# Nanobody variants against acyl carrier protein

The target was acyl carrier protein from Desulfitobacterium hafniense.

Target sequence: MSVFDKVKSIVVDQLGVEEDEITLETTFADLNADSLDIVELIMALEEEFDLDIPDEDAEKIRNVGDAVNYIKENQ

Starting nanobody, numbered sequentially rather than by an antibody scheme: QLQLVESGGGLVQAGGSMRLSCAASGSYDTTLRGWHRQAPGKQRELVAAIFRDMLPYDDSVKGRFTISRDNTKNTVYLQMNSLKVEDTAVYYCARRVRDEGERIMYWGQGTQVTVSS

Folding the sequences together gives this model.
């Protein structure tokens, strides 16, 4: 599965949304994620991709594309 | 092995207050210190956490619950004020740690909080 496909699956699972709501431009705010949702999403991304995402980098992950790009750059 | 020992649960009337404590034995690189709860027939849900430098709360408890920690006692607290019947659940403390490149979630045994009207 591509990085995008994996991120999409995590967002679906964590936020309870449908896959067709998700593009690279989709923001987590558009999906009504609150701060607790964001923490759980970041933890799920760290688990899937075996990363440690510093708080300053997590703050910059605002949409699905940001997450995908971060993962690709930190693999 | 990290062990988590919860205390402070019990029965309380609606509008009351209660403080939960979670003492940990052992020292690990910890990325999350949290309280989860599980009401009957529902999934376990994260209620409040210390996540790096953030203190996120579930919307249903914002302004009523406060998470804190005392690093000298390796203990995390959950102060619960203005309790509602809907807060009735088993409360679990948890820690997410990194150990030898593996991320592990450790759980306490759970403590019952019952809020009566």

All structures and effects on binding were computed predictions, not measurements.

## 1. Arg98 to Phe

Arg98, in the nanobody's CDR3, lay against target Asp52 and formed a salt bridge with it. Changing it to Phe lowered predicted affinity relative to the starting design, which remained the current lead. The variant could not be placed reliably, but a neutral ring presumably could not replace the charge pairing.

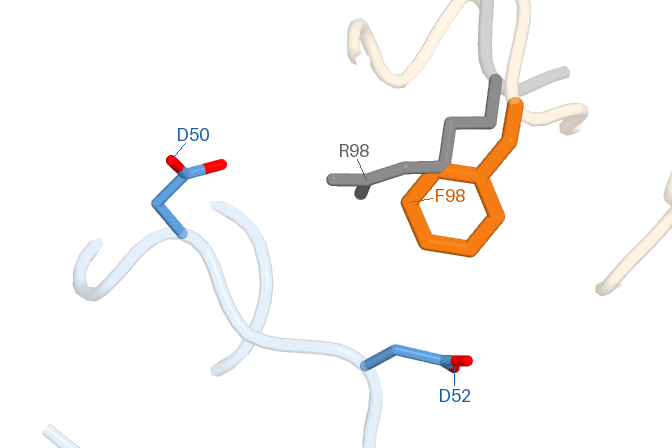
Arg98 to Phe near target Asp50 and Asp52, with the old side chain gray, the new one orange and target residues blue. These views use one predicted model apiece and draw its polar contacts as dashes; the discussion ignores those that don't recur across predictions.

## 2. Arg96 to Glu

CDR3 Arg96, which touched target Met43 and formed salt bridges with Glu46 and Glu47 on the same helix, became Glu. Predicted affinity decreased. No dependable pose emerged, and repulsion from the target's glutamates was a likely cause.

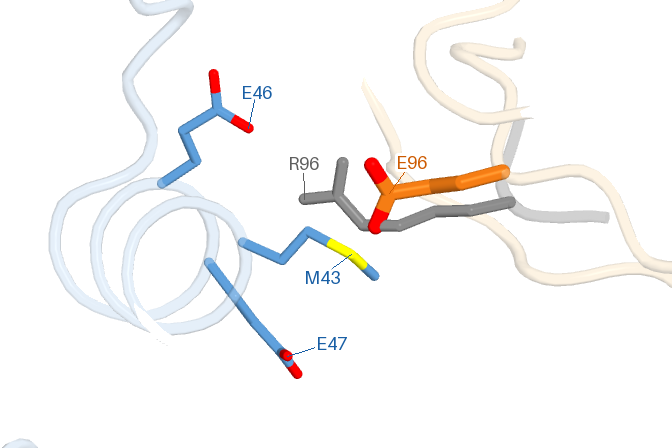
Arg96 to Glu beside target Met43, Glu46 and Glu47.

## 3. Arg103 to Phe

Phe replaced CDR3 Arg103, which had formed salt bridges with target Asp50 and Asp52, hydrogen-bonded to the target backbone at Glu46 and Leu51, and rested against Glu46, Glu47 and Asp50. Predicted affinity increased greatly, and this variant became the current lead.

Phe103 kept only the packing on target Glu46 and Glu47, and binder Arg52 lost its salt bridge to target Asp55. The contacts alone did not explain the gain. Possibly the ring covered the glutamates' methylene groups without the cost of stripping water from a flexible, charged side chain.

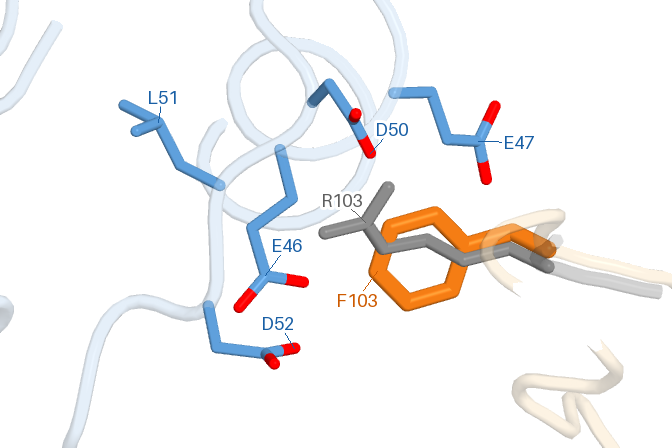
Arg103 to Phe with target Glu46, Glu47, Asp50, Leu51 and Asp52.

## 4. Arg96 to Ile

In the new lead, binder Arg96 hydrogen-bonded to the backbone of target Met43, besides packing on that residue and pairing with Glu46 and Glu47. With Ile in its place, predicted affinity was far lower. The binding mode was uncertain, but a short hydrocarbon could supply none of those polar interactions.

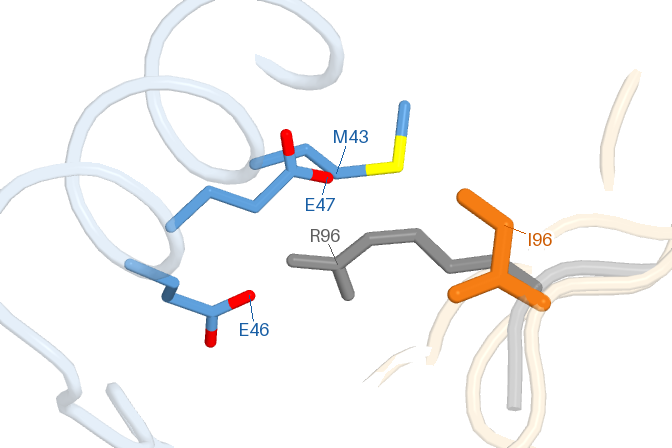
Arg96 to Ile, overlaid on the earlier design's pose, with target Met43, Glu46 and Glu47.

## 5. Asp58 to Val

CDR2 Asp58, whose negative charge sat near that of target Asp34, was changed to Val. The variant was expected to be a weaker binder. Val58 removed the like-charge pairing and packed against target Leu36, so the contacts offered no explanation. Its branched side chain may have suited the local backbone poorly.

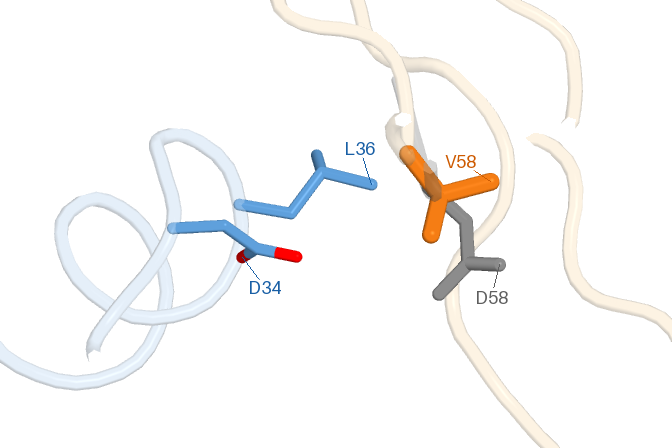
Asp58 to Val near target Asp34 and Leu36.

## 6. Phe51 to Arg

CDR2 Phe51 covered a hydrophobic patch formed by Val39, Ile42 and Met43 on a target helix. Changing it to Arg decreased predicted affinity.

Arg51 still touched target Val39, and added salt bridges to Glu46 and Asp55 and a hydrogen bond to the Ile53 backbone. However, it left target Ile42 and Met43, while binder Arg52 lost its own bridge to Glu46. The new polar contacts apparently did not repay those losses.

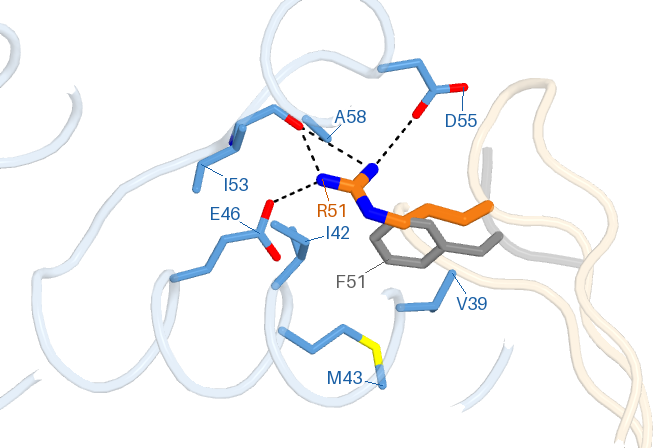
Phe51 to Arg among target Val39, Ile42, Met43, Glu46, Ile53 and Asp55.

## 7. Arg96 to Phe

Phe was substituted for binder Arg96, the partner of target Met43, Glu46 and Glu47. Predicted affinity decreased sharply. There was no trustworthy model of the complex; a ring might suit methionine, but probably could not compensate for leaving the glutamates unpaired.

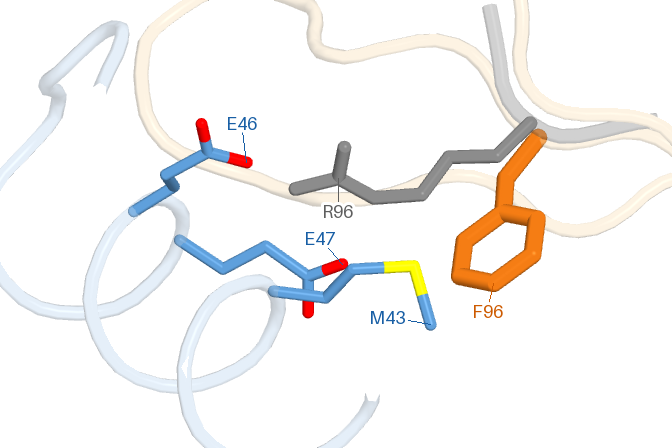
Arg96 to Phe, placed on the earlier design's pose, with target Met43, Glu46 and Glu47.

## 8. Asp53 to Tyr

CDR2 Asp53 made a backbone hydrogen bond to target Asp55, with their like charges close together. A change to Tyr was expected to reduce affinity. Tyr53 kept the bond, removed the charge and packed against Asp55, so the contacts left the decrease unexplained.

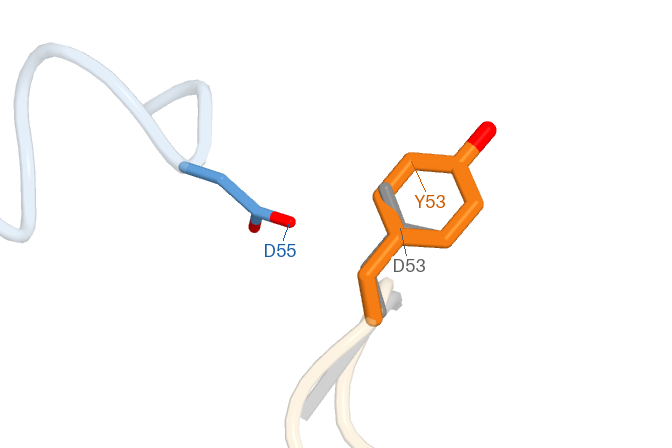
Asp53 to Tyr beside target Asp55.

## 9. Arg98 to Asp

Binder Arg98, which in the current lead formed salt bridges with target Asp50 and Asp52, became Asp. Predicted affinity was lower. Asp98 made no lasting contact with the target. Together with the earlier Phe variant, this suggested that the acidic target loop favored a positive charge here.

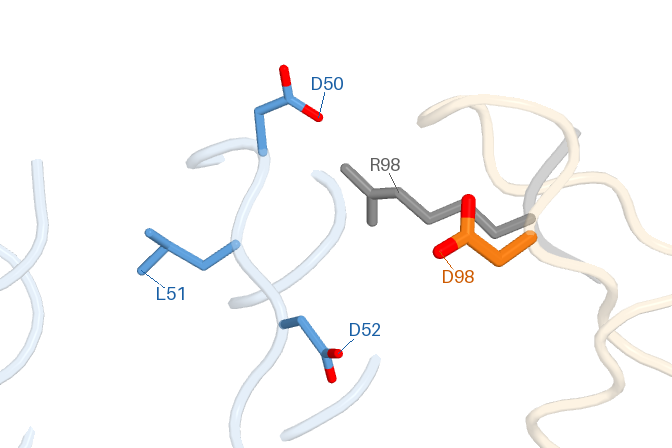
Arg98 to Asp with target Asp50, Leu51 and Asp52.

## 10. Phe51 to Lys

Lys took the place of binder Phe51 over target Val39, Ile42 and Met43. This was expected to give a weaker binder. Lys51 touched Val39 and paired with target Asp55, but binder Arg52 lost its bonds to target Glu46 and the Ile53 backbone. As with Arg, a positive charge seemed to sacrifice hydrophobic packing and disturb its neighbor.

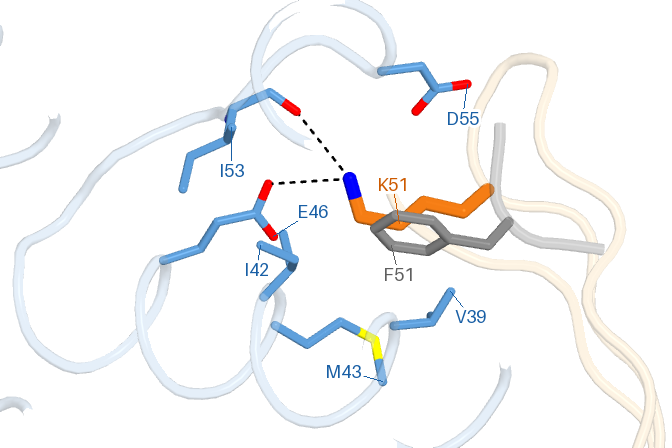
Phe51 to Lys among target Val39, Ile42, Met43, Glu46, Ile53 and Asp55.

## 11. Thr31 to Ile

Thr31, in CDR1, had no consistent contact with the target. When it was changed to Ile, predicted affinity was much lower. The pose was unresolved, and no lost contact accounted for the result. The threonine may have helped hold the binder's loops in shape.

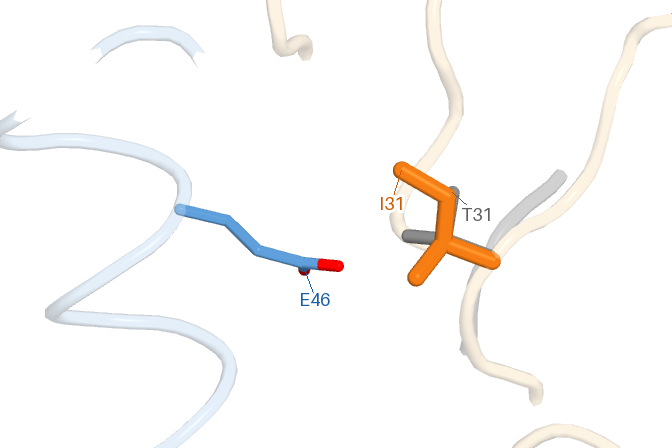
Thr31 to Ile, shown with target Glu46.

## 12. Arg96 to Lys

Changing binder Arg96 to Lys kept a positive charge at the position facing target Met43, Glu46 and Glu47. Predicted affinity decreased greatly, and no reliable pose was found. Charge alone therefore seemed insufficient. Arginine's longer reach and broad guanidinium group probably let it engage the glutamates and the Met43 backbone at once.

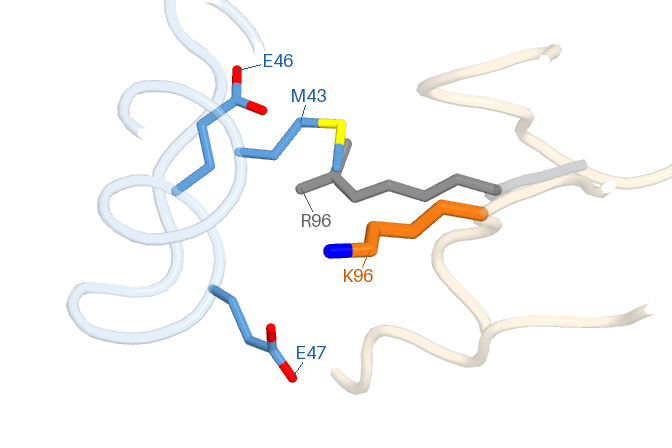
Arg96 to Lys beside target Met43, Glu46 and Glu47.

## 13. Pro56 to Ala

CDR2 Pro56, resting on Ser35, Leu36 and Val39 at the start of a target helix, became Ala. Predicted affinity increased, making this variant, with Phe103 and Ala56, the current lead.

Ala56 kept contact with target Ser35 and Leu36 but not Val39. New backbone hydrogen bonds joined binder Met54 to target Asp55 and binder Tyr57 to target Ser35. Removing proline's ring probably freed the backbone to settle against the target.

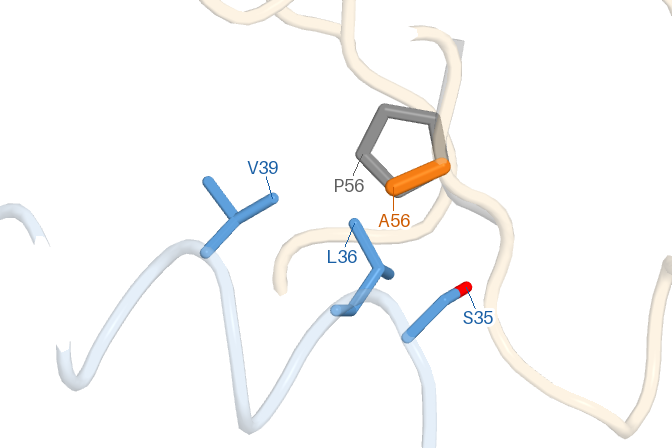
Pro56 to Ala with target Ser35, Leu36 and Val39.

## 14. Leu32 to Trp and Arg96 to Phe

CDR1 Leu32 became Trp while CDR3 Arg96 became Phe. Each had touched target Met43, with Arg96 also bonding to its backbone and to Glu46 and Glu47. The pair was expected to reduce affinity severely. The complex could not be modelled with confidence. Since Phe96 alone had been very damaging earlier, the effect of Trp32 remained unknown.

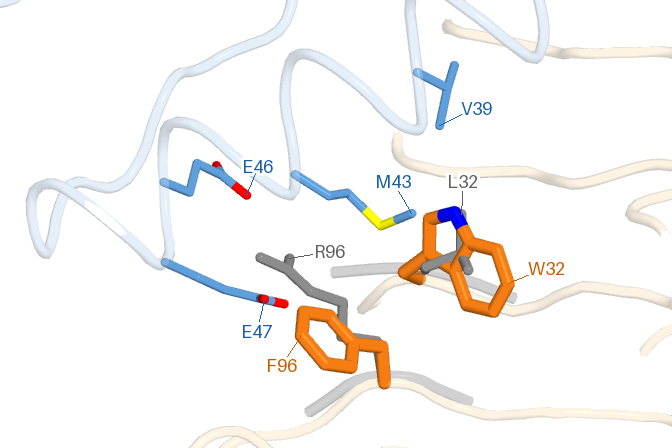
Leu32 to Trp and Arg96 to Phe, overlaid on the earlier design's pose, with target Val39, Met43, Glu46 and Glu47.

## 15. Arg96 to Ile

Ile again replaced binder Arg96 opposite target Met43, Glu46 and Glu47, now in the Ala56 background. Predicted affinity was far lower.

The nanobody shifted, and Ile96 only grazed Met43. Binder Leu32, Met54 and Arg98 picked up target Val39, Ile42 and Ala44, respectively. Meanwhile, binder Leu46 left target Glu40, binder Phe51 left target Ile42, and Met54 lost its backbone bond to target Asp55. Arg96 thus appeared to help fix the whole binding orientation.

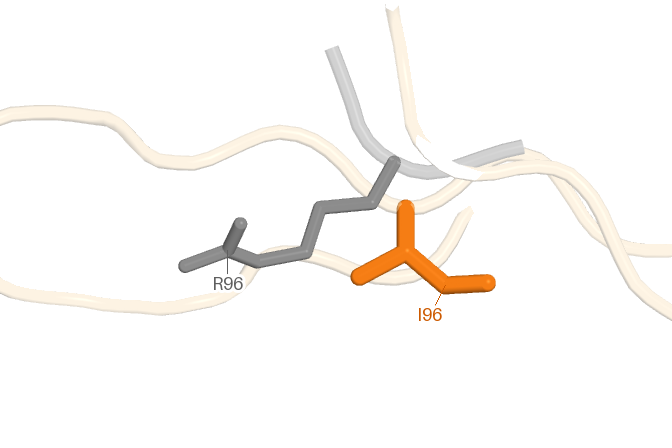
Arg96 to Ile, with the earlier binder laid onto the variant's pose.

## 16. Phe51 to Leu

Binder Phe51, on target Val39, Ile42 and Met43, was changed to Leu, another hydrophobic residue. Predicted affinity decreased. Leu51 reached Val39 and Ile42 but missed Met43, suggesting that the patch called for the ring's breadth as well as its hydrophobicity.

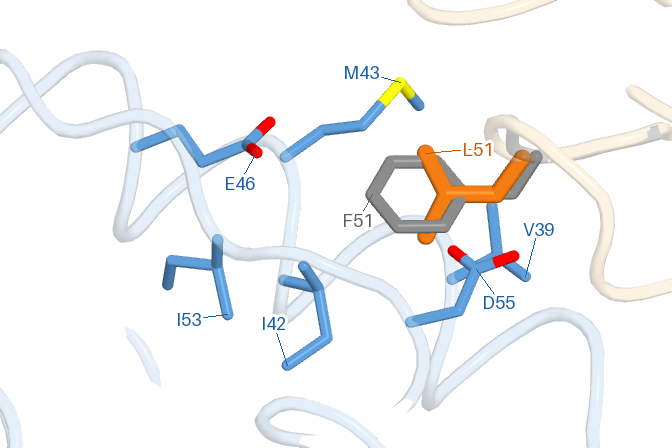
Phe51 to Leu with target Val39, Ile42 and Met43.

## 17. Arg96 to Gln

Gln, polar but neutral, replaced binder Arg96 against target Met43, Glu46 and Glu47. The variant was expected to be a much weaker binder. Its placement was unclear, but hydrogen bonding without arginine's charge and length seemed inadequate.

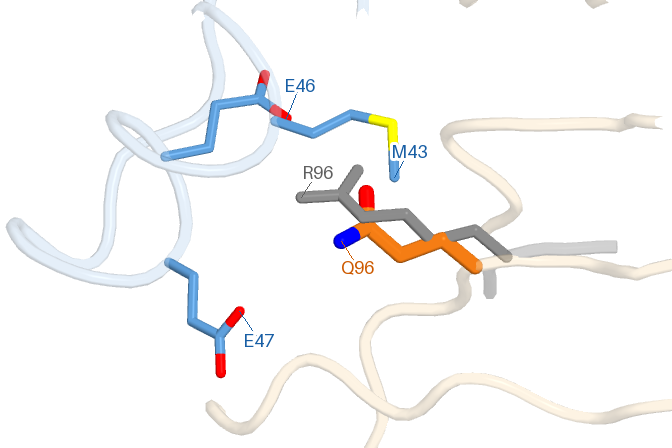
Arg96 to Gln beside target Met43, Glu46 and Glu47.

## 18. Phe51 to Ser

The ring of binder Phe51, spanning target Val39, Ile42 and Met43, gave way to a small Ser. Predicted affinity was lower. Ser51 touched only Val39, and binder Arg98 lost its salt bridge to target Asp52. Every replacement at position 51 had given up Met43, pointing to incomplete coverage of the patch as a likely shared cause.

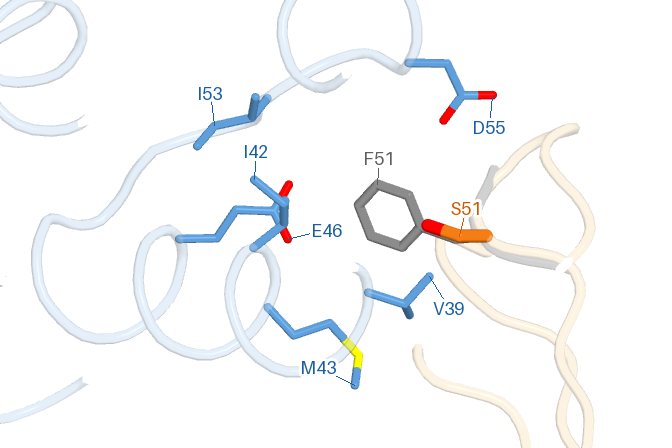
Phe51 to Ser with target Val39, Ile42 and Met43.

## 19. Arg52 to Tyr and Asp58 to Gly

In CDR2, Arg52 became Tyr and Asp58 became Gly. Arg52 had formed salt bridges with target Glu46 and Asp52, hydrogen-bonded to the target's Ile53 backbone and lain along its Pro54 and Asp55. Asp58 had sat near target Asp34. Together the changes were expected to enhance affinity, and both were kept.

Tyr52 hydrogen-bonded to target Glu46 and preserved the packing on Pro54 and Asp55, while Gly58 just brushed target Asp34 and Leu36. Binder Phe51 gained contact with target Asp55, and binder Asp59 made a backbone hydrogen bond to target Asp34. Tyr may have fitted the loop well, and Gly may have eased repulsion without Val's bulk, but neither change was tested alone.

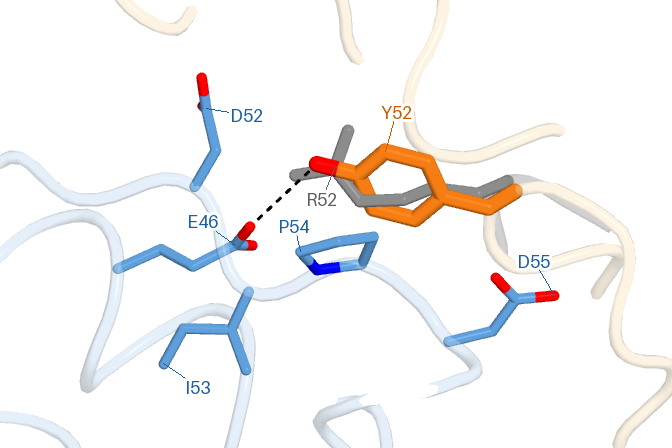
Arg52 to Tyr with target Glu46, Asp52, Ile53, Pro54 and Asp55.

## The best design and what the predictions favored

Variant 19 ranked highest, with predicted affinity far above that of the start. It carried Arg52 to Tyr, Pro56 to Ala, Asp58 to Gly and Arg103 to Phe.

Final sequence: QLQLVESGGGLVQAGGSMRLSCAASGSYDTTLRGWHRQAPGKQRELVAAIFYDMLAYGDSVKGRFTISRDNTKNTVYLQMNSLKVEDTAVYYCARRVRDEGEFIMYWGQGTQVTVSS

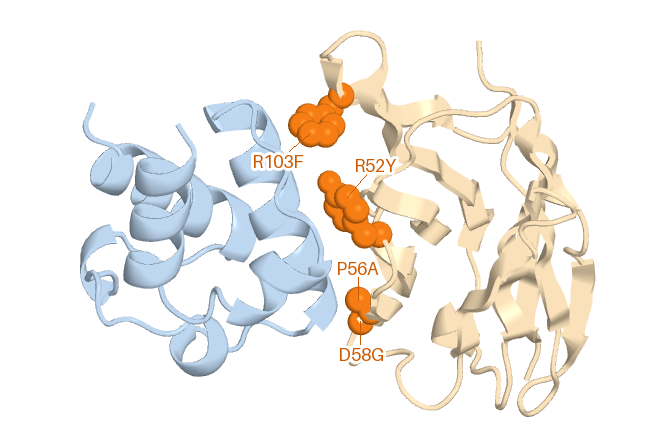
The final complex, with the target pale blue, the binder pale orange and side chains that differ from the start as orange spheres.

Against the target's helix, the predictions favored binder Arg96 bonding to Met43, Glu46 and Glu47, with no tested substitute tolerated, not even Lys. They also favored aromatic rings at binder position 51, across target Val39, Ile42 and Met43, and at position 103, against the glutamates. The target's Asp50 and Asp52 loop was best matched by a positive side chain at binder position 98.

In CDR2, the predictions preferred Ala to Pro at position 56, with neighboring backbone bonds to target Ser35 and Asp55, and favored Tyr52 and Gly58 as a pair.

They argued against replacing binder Arg96 or Arg98, putting charged or smaller residues at position 51, and introducing Ile31, Tyr53 or Val58. Although this target surface was acidic, the models rewarded positive charge only at particular sites, and preferred aromatic packing and a close backbone fit at others.